The target is SNN1 from the yeast Nakaseomyces, a subunit of biogenesis of lysosome-related organelles complex 1. Its site runs along helices where leucines, isoleucines and valines lie among polar and charged residues.

Target sequence: MSDNSEVQGIHPVELSVYSLVSSDLDNLYQAINELRESQALLILKLRTVRDSLRLENELLFDSNEYKAQFKEVNNLQKRLQKITLRLKDLERRSSQLTTSS

The starting design is a 78-residue minibinder with two helices: MSLFRRRRSPDEEFAERLARALYEQTAENYEKAIEAAESVLRTLRAAGPGFEPPVAAIERFIRGLKESKRAQEELLRL

Computed backbone of the complex, before any changes:
């Protein structure tokens, strides 16, 4: 007689996949976390460069020389944020490796 | 006297080098994630029949990772 009160939501297929690939899955999730952390760091560093270019633009007489770089860095930051959101969605959908259809 | 190109100031060249260096760190992490996902795929395929749904899911995930990597590479081409 199995005890129904302790384990919920784990199916035989999910256990079979997890036991087969658990070490590989741990490595994958760690690599995804490292990727997300490096993208967040990239966004933060681009913001810092953008703010430095803005300050130089305000202090220097020839401020037009930095306007293209400011817009480029700001655009890169926004596009990278979209990529990061797509990666989060990919990670959410990958949970189907351990979830029944 | 420039040869025929005067497209960027030194500060623009600095910002581009910074973005490229930061991309190279992220590119390594994309490669690590793709290799780890490919290892999962190889293990599932070696296990034989019965794992088709997880195989399809990890194949879709690998395609998504490669598309994300390509999108970030395009950011640097401006």
């Amino acid at each position: 007689m199995s005890d129904n009160s302790e384990v919920q939501g784990i199916h035989p297929v999910e256990l079979s996949v997890y036991s087969l690939v658990s070490s590989d899955l741990d490595n994958l999730y760690q690599a995804i976390n490292e990727l997300r952390e490096s993208q967040a760091l990239l966004i933060l560093k681009l913001r810092t460069v953008r703010d430095s270019l803005r300050l130089e633009n305000e202090l220097l007489f020839d401020s037009n020389e930095y306007k293209a770089q400011f817009k480029e860095v700001n655009n890169l930051q926004k596009r990278l944020q979209k990529i990061t959101l797509r990666l989060k969605d990919l990670e959410r959908r990958s949970s189907q490796l351990t979830t029944s259809s | 006297m420039s040869l025929f190109r005067r497209r960027r100031s030194p500060d623009e060249e600095f910002a581009e080098r910074l973005a490229r260096a930061l991309y190279e760190q992220t590119a390594e992490n994309y490669e690590k994630a793709i290799e780890a996902a490919e290892s999962v795929l190889r293990t599932l395929r070696a296990a034989g029949p019965g794992f088709e749904p997880p195989v399809a899911a990890i194949e879709r995930f690998i395609r998504g990772l490669k598309e994300s990597k390509r999108a970030q590479e395009e950011l640097l081409r401006l």

Every structure here, and every gain, loss or tie, is a computational estimate rather than a measurement.

Can the A71K variant out-bind the starting design? No, it is predicted to fall short. The binder's Ala71, in the second helix, rests against target Ile83, and with lysine no reliable binding arrangement emerges. A charge probably suits this greasy spot poorly.

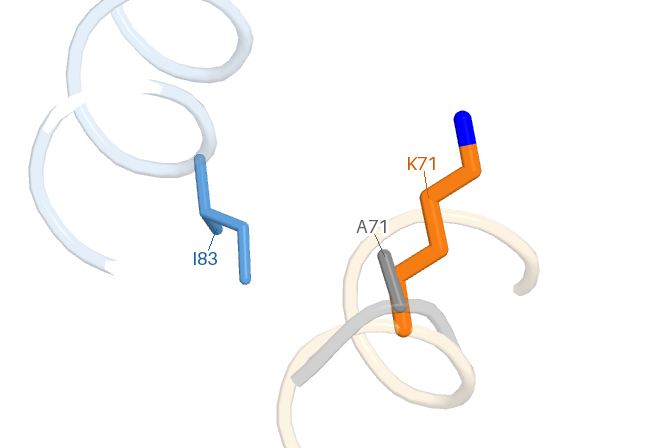
A71K beside target Ile83, with the old side chain gray, the new one orange and the target's residues blue. Dashes in these pictures mark polar contacts in a single prediction; only those that persist from model to model count as bonds in the text.

What should we expect from D11E+A37G? Binding is likely impaired, and the complex becomes uncertain. Binder Asp11 has no steady contact, while Ala37 meets target Leu28. Glycine removes that methyl group and may destabilize the first helix, but the two mutations are not separated here.

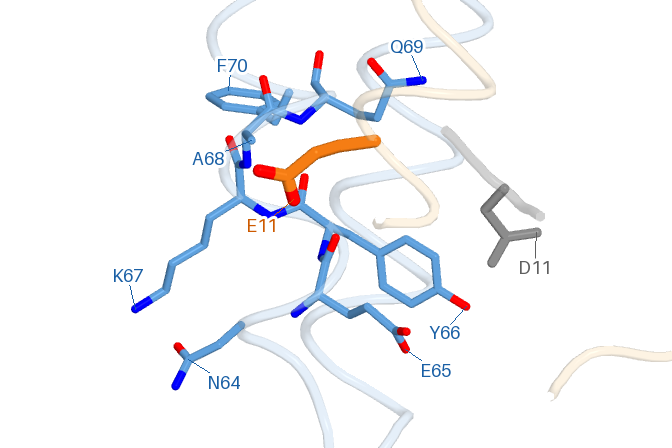
D11E, overlaid on the earlier pose, near target residues Asn64 to Phe70.

Does V40A help or harm? It harms predicted binding greatly. Binder Val40 fits against target Asp24 and Leu25, whereas the variant cannot be placed confidently. Alanine is presumably too short to fill that space.

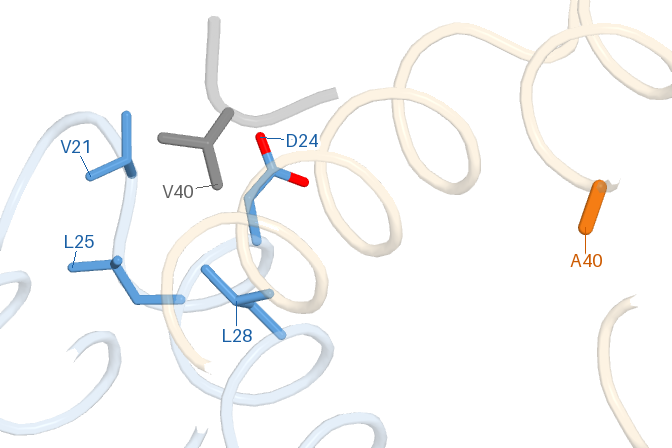
V40A, overlaid on the earlier pose, with target Val21, Asp24, Leu25 and Leu28.

Would A71M+L78T tighten or loosen the grip? Neither, the prediction suggests, so we keep the starting design. Binder Met71 retains target Ile83 and also reaches Arg86, while position 78 has no lasting contact either way. Since a long side chain fits at 71, lysine's trouble was probably its charge.

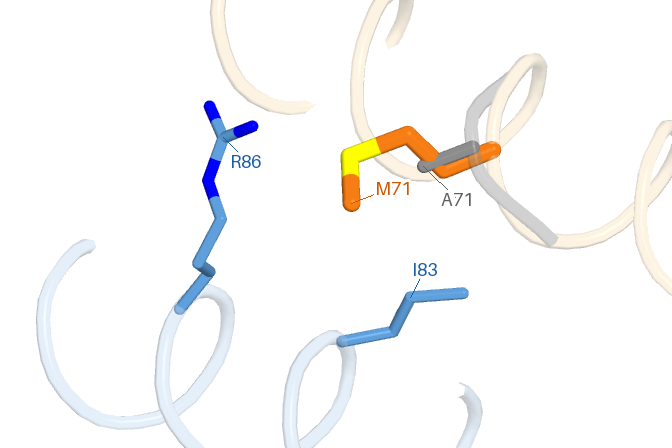
A71M with target Ile83 and Arg86.

Can L75Q beat the starting design? No, its computed binding is weaker. Binder Leu75 nestles among target Leu76, Arg79 and Leu80, and glutamine leaves the docking in doubt. A polar amide seems a poor substitute in this largely oily patch.

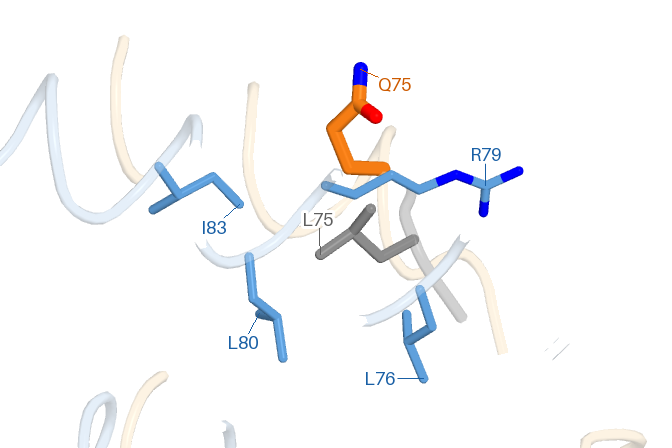
L75Q with target Leu76, Arg79, Leu80 and Ile83.

How should L75W fare? Binding is expected to suffer, again without a dependable pose. Tryptophan is hydrophobic but broad and rigid, so the patch around target Leu76 and Leu80 may require leucine's shape as well as its greasiness.

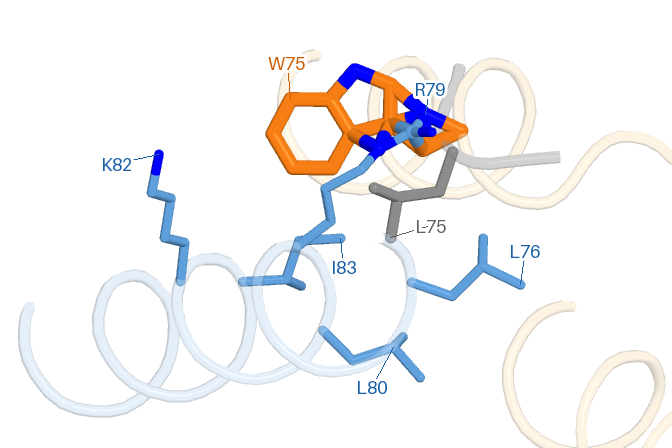
L75W with target Leu76, Arg79, Leu80, Lys82 and Ile83.

Is P54Q+L78Q a help or a harm? A predicted help, and both mutations are carried forward. Binder Pro54 only grazes target Leu97, whereas Gln54 settles against it; position 78 still has no steady partner. Removing proline may also steady the second helix, though we cannot credit either mutation alone.

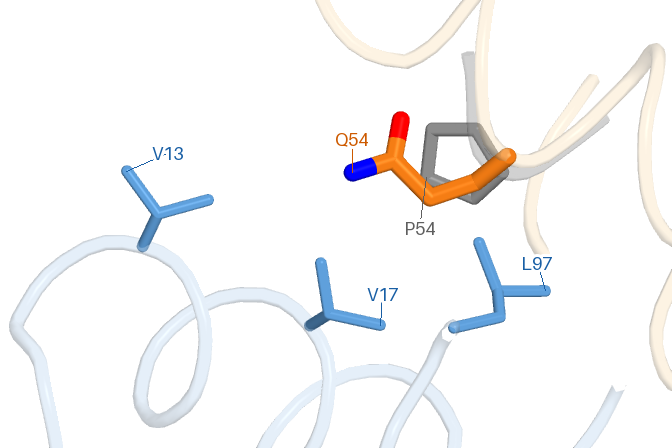
P54Q with target Val13, Val17 and Leu97.

Would Y23F tighten or loosen the grip of the best design so far? Tighten it, by prediction, so it stays. Binder Tyr23 hardly reaches target Leu42, but Phe23 lies against both Leu42 and Leu76, and binder Leu75 gains target Ile83. Shedding the hydroxyl plausibly lets the ring sit more comfortably among leucines.

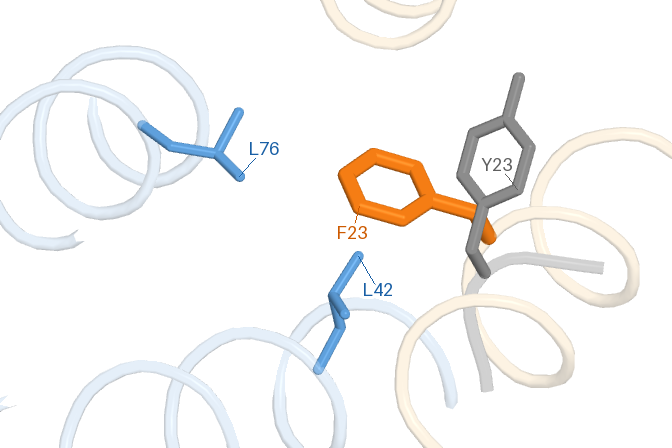
Y23F with target Leu42 and Leu76.

Can A57G+L65H out-bind the best design so far? No, it is predicted to fall far short, with no trustworthy pose. Binder Ala57 brushes target Leu97, and binder Leu65 presses on target Leu90. A more flexible helix, a polar ring against leucine, or both could be responsible.

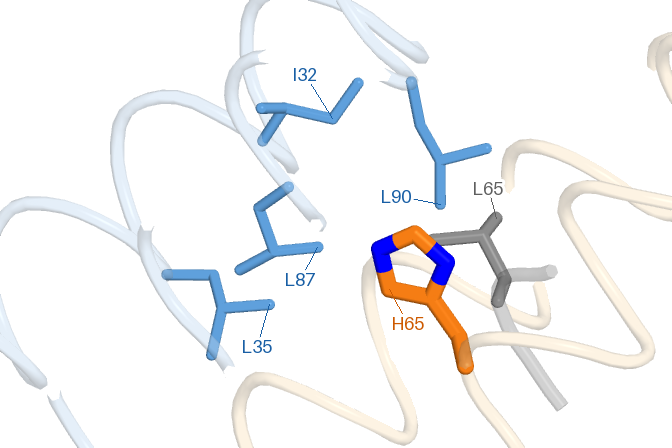
L65H with target Ile32, Leu35, Leu87 and Leu90.

What is the expected outcome of A15S+F51L? Binding likely improves, and both are kept. Binder Ala15 skims target Lys45 and Val49, while Ser15 forms a hydrogen bond to that lysine. In the binder's loop, Leu51 touches target Val17 more lightly than phenylalanine did, and elsewhere binder Arg6 picks up target Tyr66. The hydrogen bond is a tempting explanation, but serine is not tested alone.

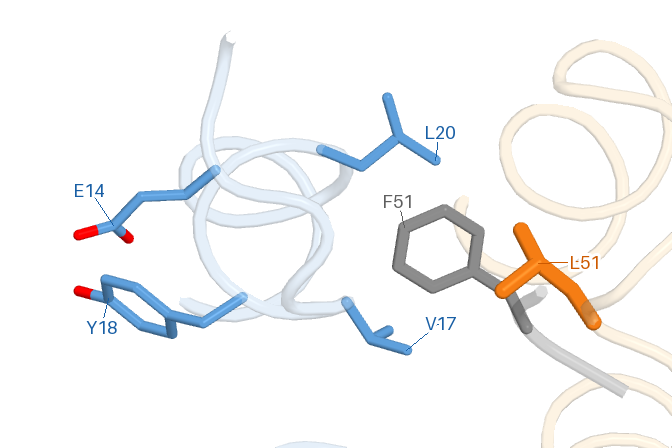
F51L with target Glu14, Val17, Tyr18 and Leu20.

Does T26I help or hurt? It helps modelled binding and joins the design. Binder Thr26 sits against target Ser38 and Gln39; isoleucine keeps both and adds Leu42, although binder Gln72 loses target Leu80. Swapping a hydroxyl for an ethyl group apparently extends the hydrophobic contact while preserving the branched shape.

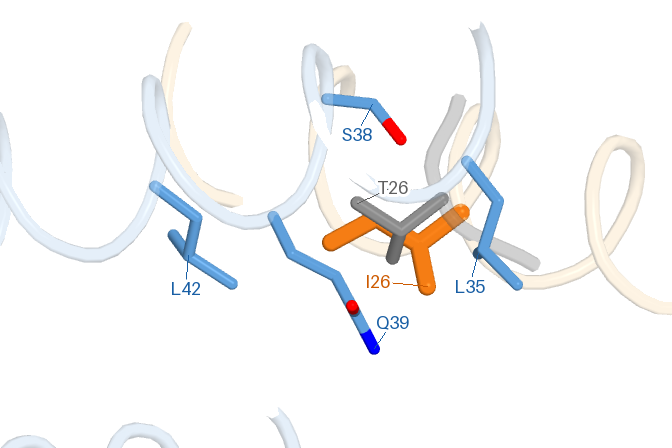
T26I with target Leu35, Ser38, Gln39 and Leu42.

Would Q72V firm up or loosen the hold? It is predicted to loosen it sharply. Binder Gln72 hydrogen-bonds to target Gln39, while valine leans on target Ile83 instead. Binder Asn29 also loses its packing and backbone hydrogen bond with target Glu34. A new bond from binder Gln78 to target Arg79 seems unable to repay these losses.

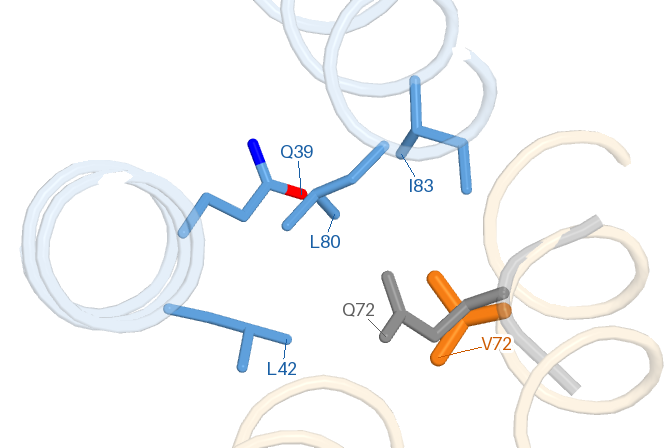
Q72V with target Gln39, Leu42, Leu80 and Ile83.

Can F61I outdo the best design so far? No, its predicted binding drops. Binder Phe61 spans target Leu28, Ile32, Leu90 and Ser94, and isoleucine trades Ile32 for Arg93. Binder Arg60 now approaches that like-charged arginine, while binder Ile26 and Asn29 lose target Gln39 and Glu34, respectively. The ring probably bridges the target's helices in a way isoleucine cannot.

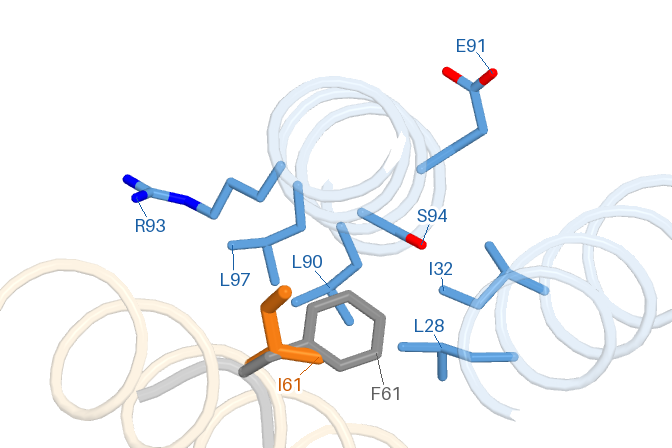
F61I with target Leu28, Ile32, Leu90, Arg93 and Ser94.

What do we expect of I26S? Binding is likely much impaired. Binder Ile26 covers target Ser38, Gln39 and Leu42, whereas serine makes only glancing contact with Leu35, Ser38 and Gln39. Binder Gln72 regains target Leu80, to little avail. Isoleucine, threonine and serine together suggest that this position rewards nonpolar bulk.

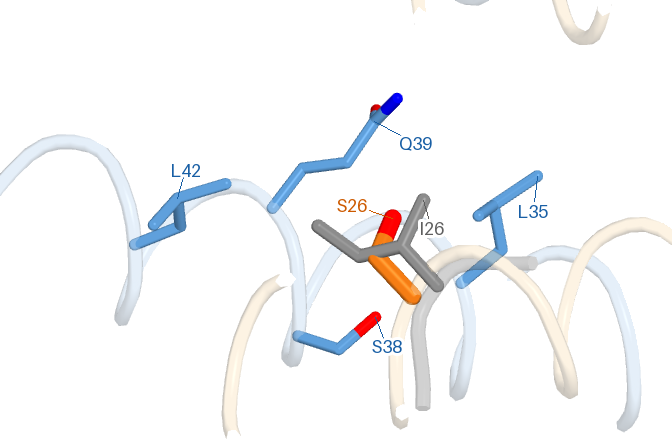
I26S with target Leu35, Ser38, Gln39 and Leu42.

Does R5G+F61I help or harm? It harms computed binding severely. Binder position 5 loses a faint contact with target Glu65, and Ile61 misses target Leu28 and Ile32. Despite some new packing elsewhere, binder Asn29 and Tyr30 lose hydrogen bonds to target Glu34 and Gln39, and binder Arg60 again nears target Arg93. The drop exceeds that of F61I alone, so R5G appears to add a cost that its own contact hardly explains.

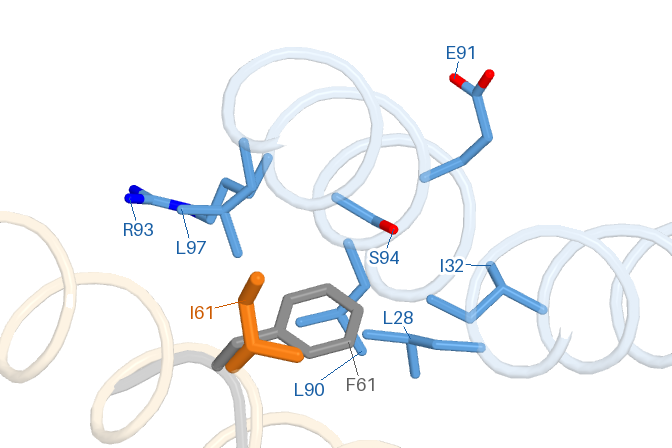
F61I, from R5G+F61I, with target Leu28, Ile32, Leu90 and Arg93.

Would A37G+F61I tighten or loosen the grip? Loosen it greatly, the prediction says. Binder Ala37 and Phe61 both hold target Leu28; glycine scarcely reaches it, and isoleucine lets go of it and Ile32. Binder Asn29 and Leu75 lose target Glu34 and Ile83, respectively, and the same arginines draw close. Glycine seems to compound the cost of F61I by uncovering target Leu28.

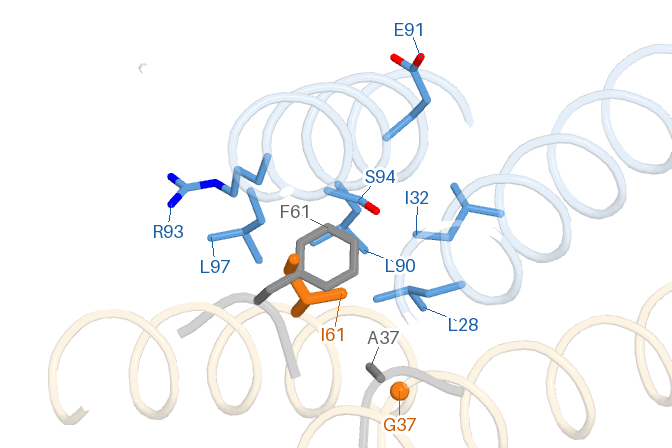
A37G+F61I with target Leu28, Ile32, Leu90 and Ser94.

Can S39N out-bind the best design so far? No, it is predicted to tie and is not kept. At binder position 39, serine by now only brushes target Asp24, and asparagine does the same, so there is probably little at stake.

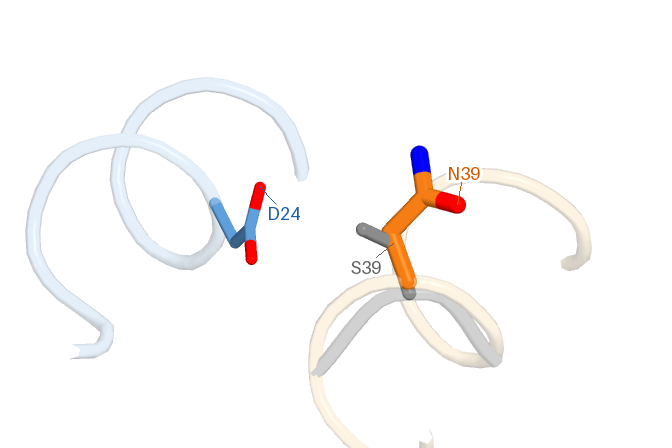
S39N with target Asp24.

The overall best design carries A15S+Y23F+T26I+F51L+P54Q+L78Q and is predicted to bind far better than the start, with a confidently modelled interface.

Its sequence is: MSLFRRRRSPDEEFSERLARALFEQIAENYEKAIEAAESVLRTLRAAGPGLEPQVAAIERFIRGLKESKRAQEELLRQ

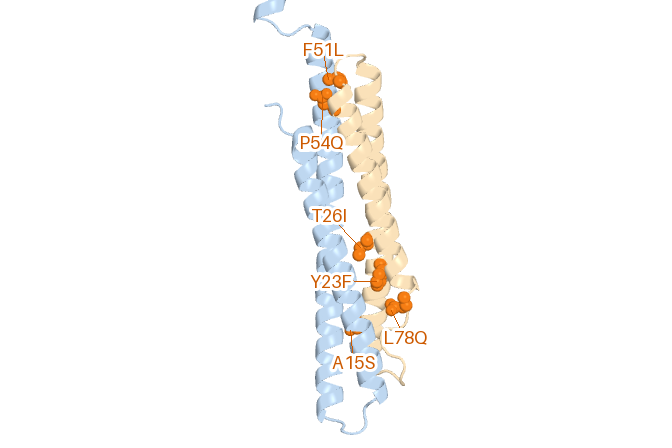
The final complex, with the target pale blue, the binder pale orange and side chains that differ from the start as orange spheres.

So what does this target want? The predictions favor well-fitted hydrophobic side chains along both binder helices. On the first, Phe23 and Ile26 meet target Leu42, Ala37 covers target Leu28, and Val40 fills the space by target Asp24 and Leu25. On the second, aromatic Phe61 bridges target Leu28, Ile32 and Leu90, while Leu65 meets target Leu90 and Leu75 fits by target Leu76 and Leu80. They also favor polar partners within this surface: binder Asn29 for target Glu34 and Ser38, and binder Tyr30 and Gln72 for target Gln39.

The predictions disfavor lysine at binder position 71, smaller side chains at 26, 40 or 61, glutamine or tryptophan at 75, and valine in place of the hydrogen-bonding Gln72. Glycine or proline within the binder's helices also looks best avoided, though that evidence comes only from paired mutations.